Mutating a nanobody against an Actinidia Surfeit locus protein

The target was a Surfeit locus protein from Actinidia, possibly a single domain of it. Its site comprised short strands and their adjoining loops, flanked by helices. The binder was a nanobody, numbered here sequentially along its chain.

Target sequence: MGKKGVKGGGATNDKEGKNLLGQPSFKELENGRFKCVEMGHEVPYHAKDLYANPKHCRLGLIDAAVARNQPPLNMFLPNPLSSSKLICKLTGDTVNKSEEHIWKHINGKTFLQYVREKGS

Starting nanobody: EVQLVESGGGLVQAGGSLGLSCSASGLTSDAAIMGWYRQAPGKQREFVARILSNGSAKYADTVKGRFTISRDNAKNTVYLQMNSLKPEDTAVYYCSSIYLTPEVYWGQGTLVTVSS

Predicted starting complex, target first:
């Protein structure tokens, strides 16, 4: 299993959902800069890939997905106590706001049992 | 606007019981999740219990078996029955509601004091 991955940030290196939401969306501006649709930040062309990797970008993508009810984040709501956590609206469990923890939860036995019982 | 009003706080001796309630008012749909949180003097606010609209409940380990959360969706009200109270349960108790929008609201809190 020694397949070497490409060092393209979170593009295809999926370790248990670490790149669950993929890359941010960009809109090209008239000045040649790019605006992140999800968070509103402007970056130059050469920084787009570097922008996508930092933890704050990954957290911003999660927040945008929750607000837009975008699968798989349509299963989660904000935690009133902590901006670093979410609440699963099916199980009531607290889940750390990270792509890896979200992925583990939605593939977990407890979550999947709730989905089956609801008759989804 | 949504307003949450807690009630039922007070002074009680250790081993005693106390019931809290929290009513939501305003032009809102039903809350997806309602819950109770508490903050002791000099400490961070902590989770106590939450209940989903379908009645499923979750509890902090420190209160399991002693506290029971329930809700009345018709009244937009959440309740917390606290039994076997300990001095460590002394805190301001806050109600919170979470909507599918996904807005979060807090009440102003009600003080519970448990004397030894």
């Amino acid at each position: 299993m020694g397949k070497k991955g490409v060092k393209g940030g979170g593009a295809t290196n999926d370790k248990e959902g670490k790149n669950l939401l993929g890359q941010p969306s960009f809109k090209e501006l008239e000045n040649g800069r790019f605006k992140c649709v999800e968070m509103g930040h402007e970056v130059p062309y050469h920084a787009k890939d570097l922008y996508a990797n930092p933890k704050h970008c990954r957290l911003g993508l999660i927040d945008a997905a929750v607000a837009r009810n975008q699968p798989p984040l349509n299963m989660f709501l904000p935690n009133p106590l902590s901006s670093s956590k979410l609440i699963c609206k099916l199980t009531g469990d607290t889940v750390n706001k990270s792509e890896e923890h979200i992925w583990k939860h939605i593939n977990g036995k407890t979550f999947l049992q709730y989905v089956r019982e609801k008759g989804s | 606007e949504v307003q949450l009003v807690e009630s039922g706080g007070g002074l009680v001796q250790a081993g005693g019981s106390l019931g809290l309630s929290c009513s939501a008012s305003g032009l809102t749909s039903d809350a997806a999740i309602m819950g109770w949180y508490r903050q002791a003097p000099g400490k961070q606010r902590e989770f106590v219990a939450r209940i989903l609209s379908n009645g499923s409940a979750k509890y902090a380990d420190t209160v399991k078996g002693r506290f029971t959360i329930s809700r009345d969706n018709a009244k937009n009200t959440v309740y917390l029955q606290m039994n076997s109270l300990k001095p460590e349960d002394t805190a301001v108790y806050y109600c919170s509601s979470i909507y599918l929008t996904p807005e979060v609201y807090w009440g102003q809190g009600t003080l519970v004091t448990v004397s030894s």

All structures and binding outcomes below were computed, not measured. Each mutant was made from, and compared with, the best design up to that point, called the working design. Mutated residues always belong to the nanobody, and the residues they touched belong to the target.

The first mutant had threonine in place of Arg50, tyrosine in place of Leu52, valine in place of Ile98 and methionine in place of Pro102. In CDR2, Arg50 had touched Ile87 and hydrogen-bonded to Thr94 and the Gly92 backbone, while Leu52 lay against Leu90, Thr91 and Gly92. In CDR3, Ile98 had touched Leu77 and Pro80, and Pro102 had touched Pro78. Predicted affinity fell sharply. No reliable binding arrangement emerged, and no single mutation could be blamed.

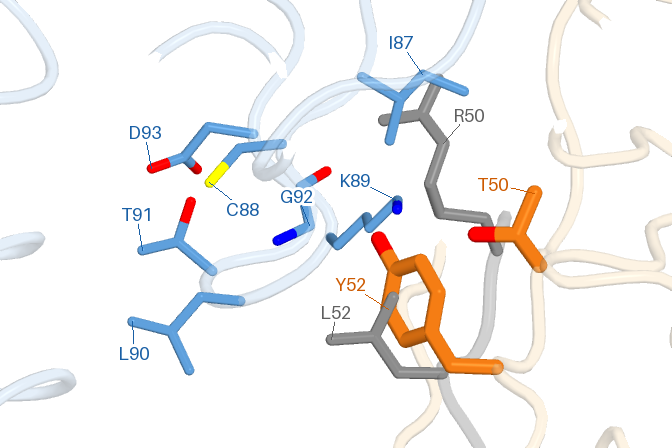
Tyrosine in place of Leu52 and threonine in place of Arg50 near target residues Ile87 to Asp93, with old side chains gray, new ones orange and the target's residues blue. Throughout, dashed lines are the polar contacts of just the one model drawn; the discussion ignores those that don't recur across predictions.

Next came threonine in place of Ser56, which had grazed Tyr114, and glycine in place of Pro102, which had rested on Pro78. The prediction was for enhanced binding. Thr56 now packed against Tyr114, while Gly102 only brushed Leu77 and Pro78. Threonine's extra methyl group or a more flexible CDR3 may have helped. This became the working design.

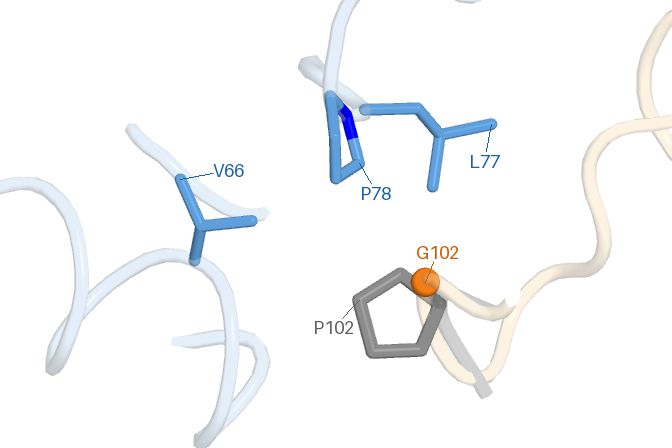
Glycine in place of Pro102, with target Val66, Leu77 and Pro78.

Glutamate in place of Ile33, a CDR1 residue touching Leu77 and Ile87, was paired with leucine in place of the hydrogen-bonding Arg50. The computed outcome was negative for binding. Glu33 kept only Leu77, and Leu50 scarcely reached Leu77 and Ile87. A charge beside hydrophobic side chains and the loss of arginine's hydrogen bonds were both plausible costs.

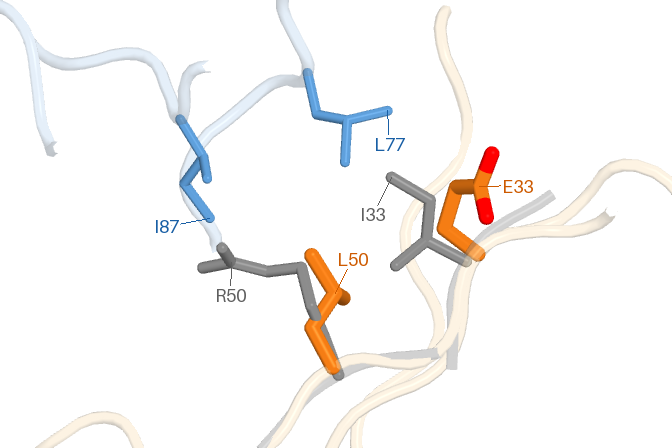
Leucine in place of Arg50 and glutamate in place of Ile33 near target Leu77 and Ile87, with the old binder laid onto the new pose.

Another mutant had leucine in place of Ile33 and histidine in place of Arg50, the two residues on Ile87, plus lysine in place of Ala57 and proline in place of Thr101, neither of which had a steady contact. The modelled complex seemed more tightly bound. Leu33 retained Leu77 and Ile87, His50 kept Ile87 and the Gly92 hydrogen bond, and Pro101 reached Ala67. Lys57 made no lasting contact. Elsewhere, nanobody Ala32 gained Leu77, Ile98 gained Pro78, Leu52 traded Thr91 for Lys89, Thr56 left Tyr114, and Leu100 loosened from Lys89. Keeping the core chemistry while extending the packing may explain the gain. All four mutations were carried forward.

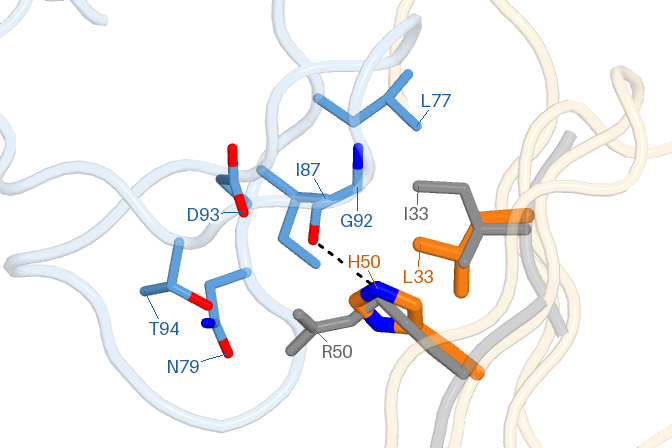
Histidine in place of Arg50 and leucine in place of Ile33, with target Leu77, Ile87, Gly92 and Thr94.

With tyrosine in place of Pro101, which lay on Ala67, and isoleucine in place of Gly102, which skimmed Pro78, binding was expected to stay about the same. Both new residues touched Ala67, and Tyr101 also hydrogen-bonded to its backbone and reached Asn69. The added contacts brought no evident benefit, so the working design stood.

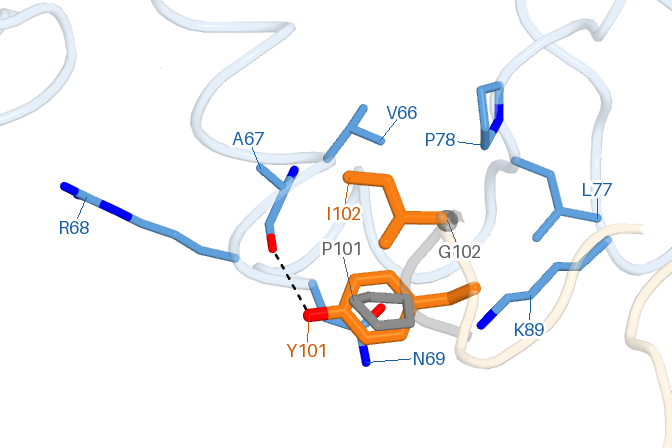
Tyrosine in place of Pro101 and isoleucine in place of Gly102, with target Ala67, Asn69 and Pro78.

Tyrosine in place of Leu52 was then combined with arginine in place of Ile98, aspartate in place of Leu100 and tyrosine in place of Pro101. Leu52 had touched Lys89, Leu90 and Gly92, and Ile98 had covered Leu77, Pro78 and Pro80. Leu100 had grazed Leu77 and Lys89, and Pro101 had met Ala67. Predicted affinity was greatly reduced, with no dependable pose. A bulky ring at 52 or a charge on the hydrophobic patch under 98 could have been responsible.

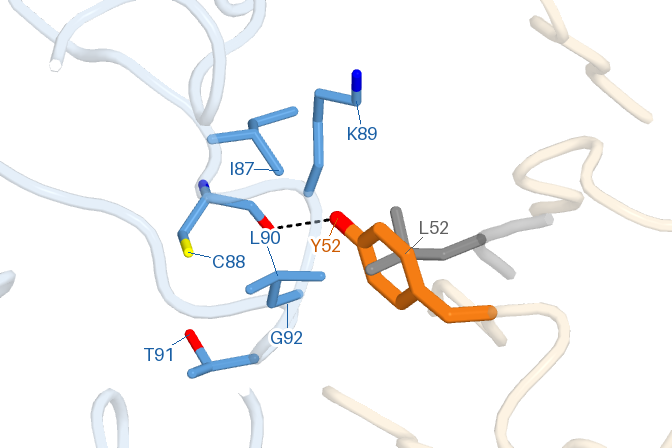
Tyrosine in place of Leu52, with target residues Ile87 to Gly92.

The next mutant had threonine in place of His50, tyrosine in place of Leu52, leucine in place of Lys58 and leucine in place of Val104. His50, Leu52 and Lys58 had gathered around Gly92, with Lys58 forming a salt bridge to Asp93, and Val104 had touched Pro80. The prediction was for much weaker binding. The complex could not be modelled with confidence, perhaps because so much of the CDR2 surface changed at once.

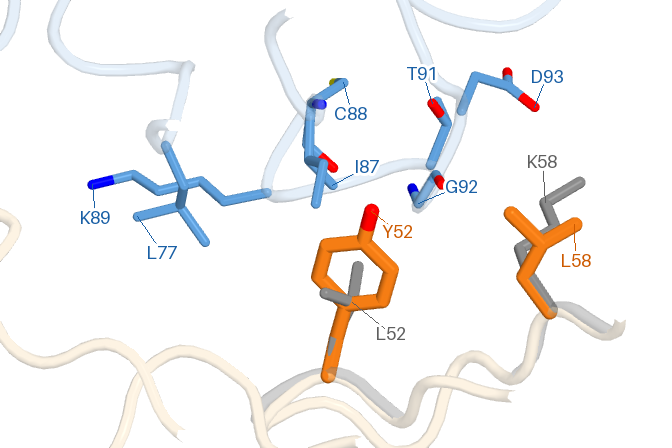
Tyrosine in place of Leu52 and leucine in place of Lys58 near target Lys89, Gly92 and Asp93, with the mutant laid onto the earlier design's pose.

Proline in place of Ala32, tyrosine in place of Leu52, valine in place of Thr56 and alanine in place of Gly102 came together. Ala32 had touched Leu77, Leu52 the loop around Leu90, Thr56 Thr91, and Gly102, faintly, Pro78. The computed outcome was strongly negative, and the pose was uncertain. Tyr52 recurred among the poor mutants, suggesting that its ring crowded the target loop, though it was never tested alone.

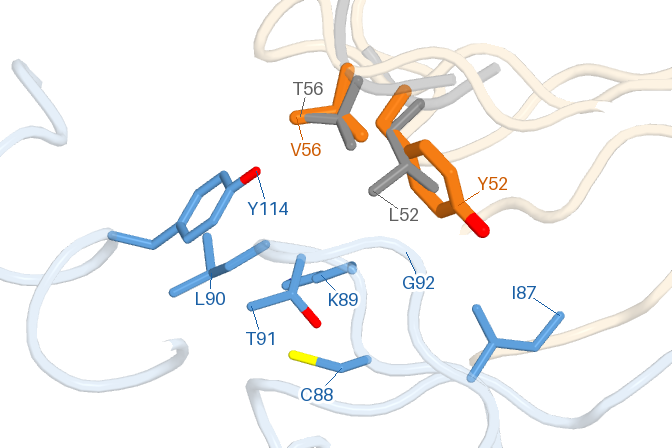
Tyrosine in place of Leu52 and valine in place of Thr56, with target residues Ile87 to Gly92 and Tyr114.

Leucine in place of Ala32, on Leu77, was joined by arginine in place of Lys58, the partner of Asp93. The modelled complex seemed just as tightly bound. Leu32 stayed on Leu77, and Arg58 kept the salt bridge while adding a hydrogen bond to the Thr91 backbone. Packing elsewhere was both gained and lost. Either positive side chain appeared to serve at 58, and the working design was retained.

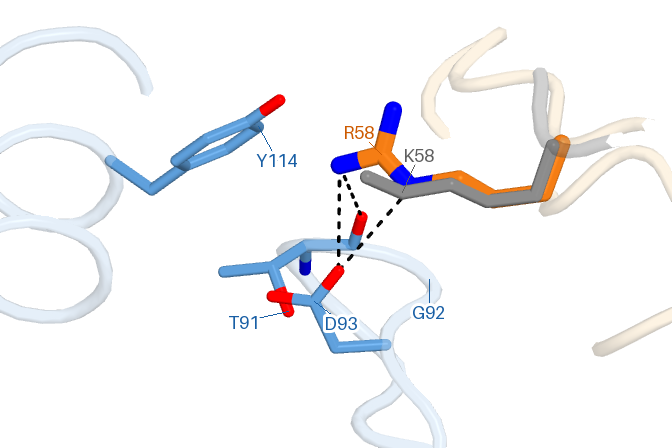
Arginine in place of Lys58, with target Thr91, Gly92 and Asp93.

Another mutant had aspartate in place of Asn54, serine in place of Thr56, glutamine in place of Lys58 and valine in place of Pro101. Asn54 had hydrogen-bonded to the Leu90 backbone, and the others had contacted Thr91, Asp93 and Ala67, respectively. Binding was expected to be badly compromised, and no convincing pose was found. Aspartate lacks asparagine's hydrogen-bond donor and glutamine cannot form a salt bridge, so either loss might have mattered.

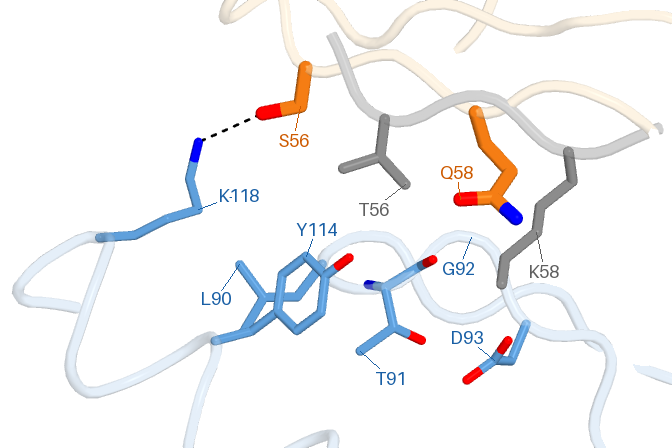
Glutamine in place of Lys58 and serine in place of Thr56, with target Thr91, Gly92, Asp93 and Tyr114.

Phenylalanine in place of Leu52 and glutamate in place of Lys58 altered the residues on Gly92. They came with arginine in place of Leu100, loosely near Lys89, and tyrosine in place of Pro101, on Ala67. Predicted affinity dropped steeply, leaving no trustworthy structure. Besides another ring at 52, this mutant risked repulsion between nanobody Glu58 and target Asp93, and between nanobody Arg100 and target Lys89.

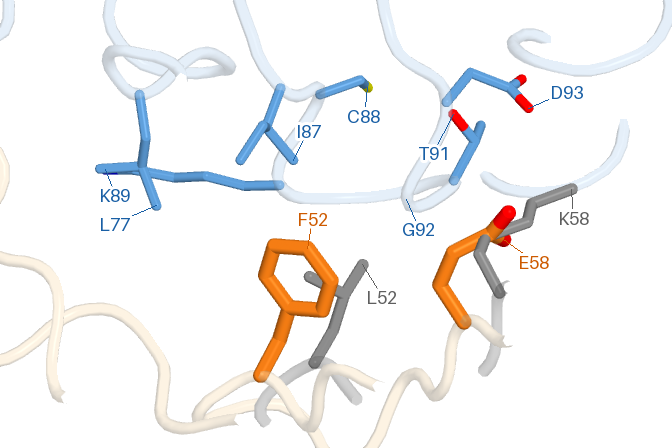
Phenylalanine in place of Leu52 and glutamate in place of Lys58, with target Lys89, Gly92 and Asp93.

Next were phenylalanine in place of Ala32, on Leu77, and glutamine in place of Asn54, bonded to the Leu90 backbone. The prediction was for reduced binding. Yet Phe32 touched both Leu77 and Lys89, and Gln54 hydrogen-bonded to the backbones of Lys89 and Leu90. These contacts did not explain the decline.

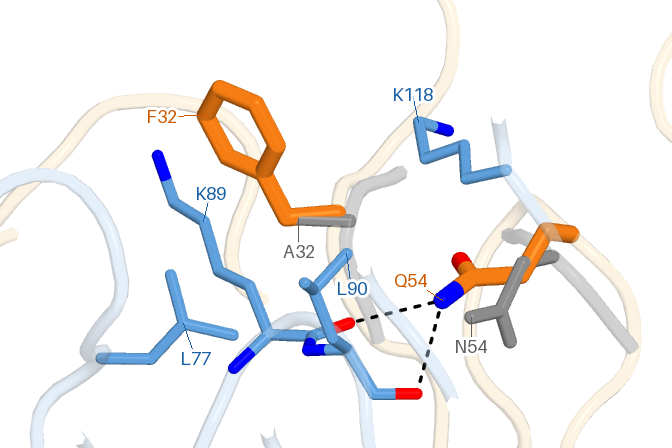
Glutamine in place of Asn54 and phenylalanine in place of Ala32, with target Leu77, Lys89 and Leu90.

Tyrosine in place of Ala32 was paired with tryptophan in place of Pro101, altering the contacts with Leu77 and Ala67. The computed outcome was heavily negative. Tyr32 reached Leu77 and Lys89, Trp101 hardly met Ala67, and nanobody Leu52 lost Leu90. As with the previous mutant, an aromatic ring at 32 may have nudged the binder out of register, although tryptophan could have contributed.

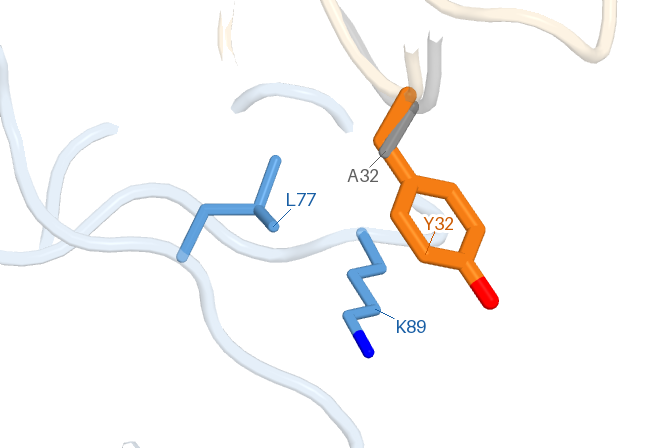
Tyrosine in place of Ala32, with target Leu77 and Lys89.

Valine in place of Leu52, which spanned Lys89, Leu90 and Gly92, came with asparagine in place of Thr56, on Thr91. The modelled complex seemed about as tightly bound as before. Val52 kept only Lys89, while Asn56 packed on Tyr114 and hydrogen-bonded to it and to the Leu90 backbone. Gains and losses may have cancelled, and neither mutation was kept.

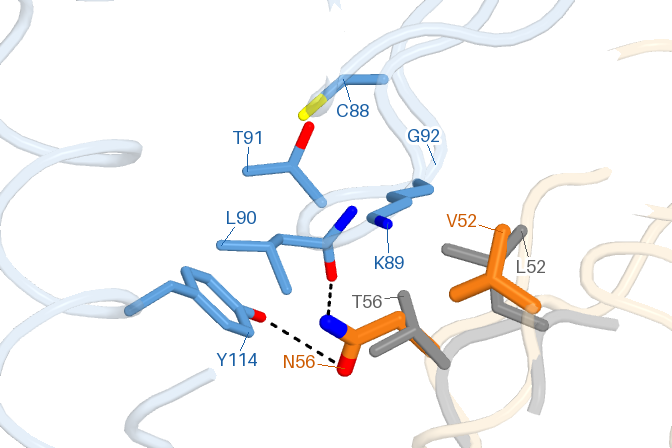
Valine in place of Leu52 and asparagine in place of Thr56, with target Lys89, Leu90, Gly92 and Tyr114.

With glutamine in place of Asn54, bonded to Leu90, and aspartate in place of Gly102, just touching Pro78, binding was expected to be essentially unaffected. Gln54 bonded to the Lys89 backbone instead, and Asp102 lay against Ala67 and Pro78. Glutamine's apparent tolerance here cast more suspicion on Phe32 in the earlier pairing. The working design stood.

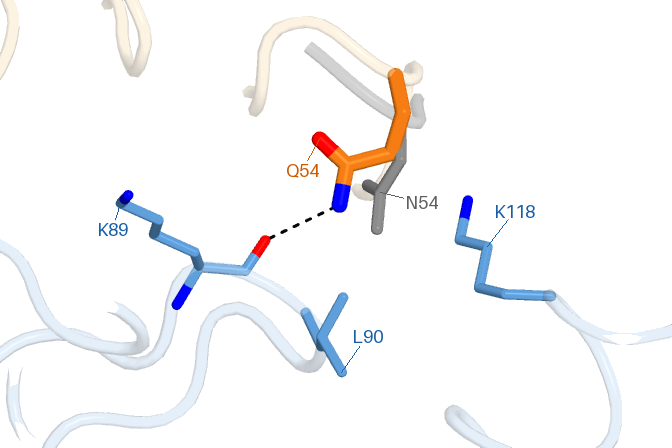
Glutamine in place of Asn54, with target Lys89, Leu90 and Lys118.

Another mutant had alanine in place of Leu33, serine in place of Leu52, tyrosine in place of Lys58 and alanine in place of Val104. The old residues had contacted Leu77 and Ile87, the loop around Leu90, Asp93, and Pro80, respectively. Predicted affinity was far lower, with no well-defined pose. Shrinking hydrophobic side chains while removing the salt bridge probably left too little to hold the complex together.

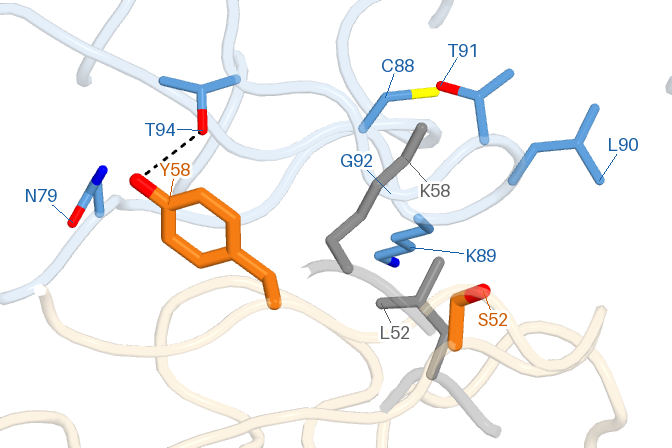
Serine in place of Leu52 and tyrosine in place of Lys58, with target residues Cys88 to Gly92 and Thr94.

Leucine in place of Ser53, which had no steady contact, was paired with aspartate in place of Leu100, which had grazed Leu77 and Lys89. The prediction was for enhanced binding. Leu53 stayed clear of the target, while Asp100 formed a salt bridge with Lys89. That charge pairing was the likelier cause, though it was not isolated, and the earlier mutant with Asp100 had presumably been undone by its other mutations. Both changes were kept.

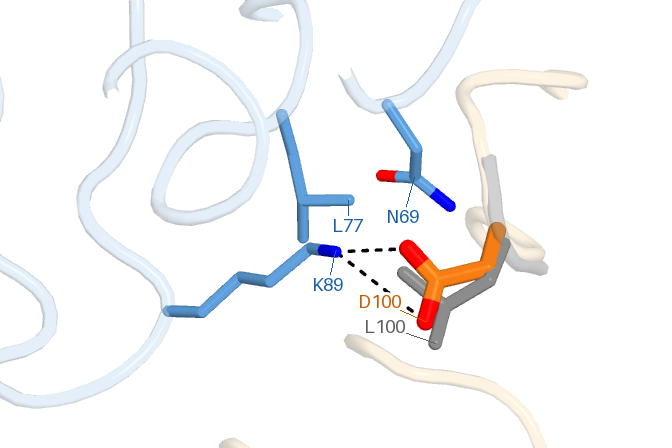
Aspartate in place of Leu100, with target Asn69, Leu77 and Lys89.

This was the best design overall, carrying Leu33, His50, Leu53, Thr56, Lys57, Asp100, Pro101 and Gly102. It was predicted to bind far better than the starting nanobody, with moderate confidence in the modelled interface.

Final nanobody: EVQLVESGGGLVQAGGSLGLSCSASGLTSDAALMGWYRQAPGKQREFVAHILLNGTKKYADTVKGRFTISRDNAKNTVYLQMNSLKPEDTAVYYCSSIYDPGEVYWGQGTLVTVSS

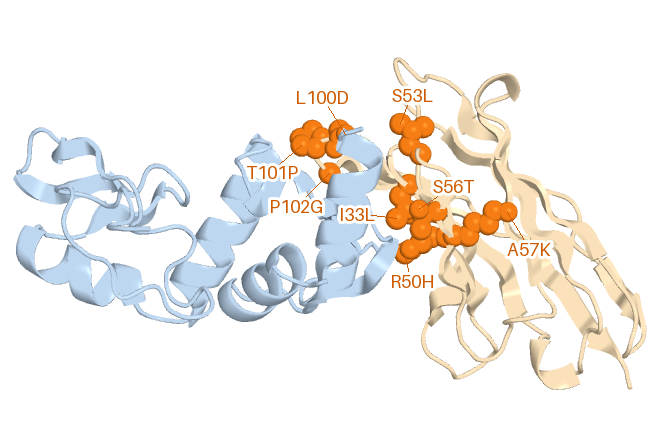
The whole final complex, with the target pale blue, the binder pale orange and side chains that differ from the start as orange spheres.

The predictions favored hydrophobic cover for target Leu77, Pro78, Pro80, Leu81 and Ile87, supplied by nanobody Ala32, Leu33, Ile98 and Val104 and by the unmutated framework residues Tyr37, Arg45 and Trp106. Along the target loop from Lys89 to Gly92, they favored a modest aliphatic residue at nanobody position 52 and backbone hydrogen-bond partners at 50, 54 and 56. They also favored complementary charges: lysine or arginine at 58 for target Asp93, and aspartate at 100 for target Lys89. Nanobody positions 101 and 102 tolerated some variety. The changes to avoid, all inferred from combined mutations, were aromatic rings at 32 or 52, charges at 33 or 98, loss of the hydrogen bond at 50, and loss of the positive charge at 58.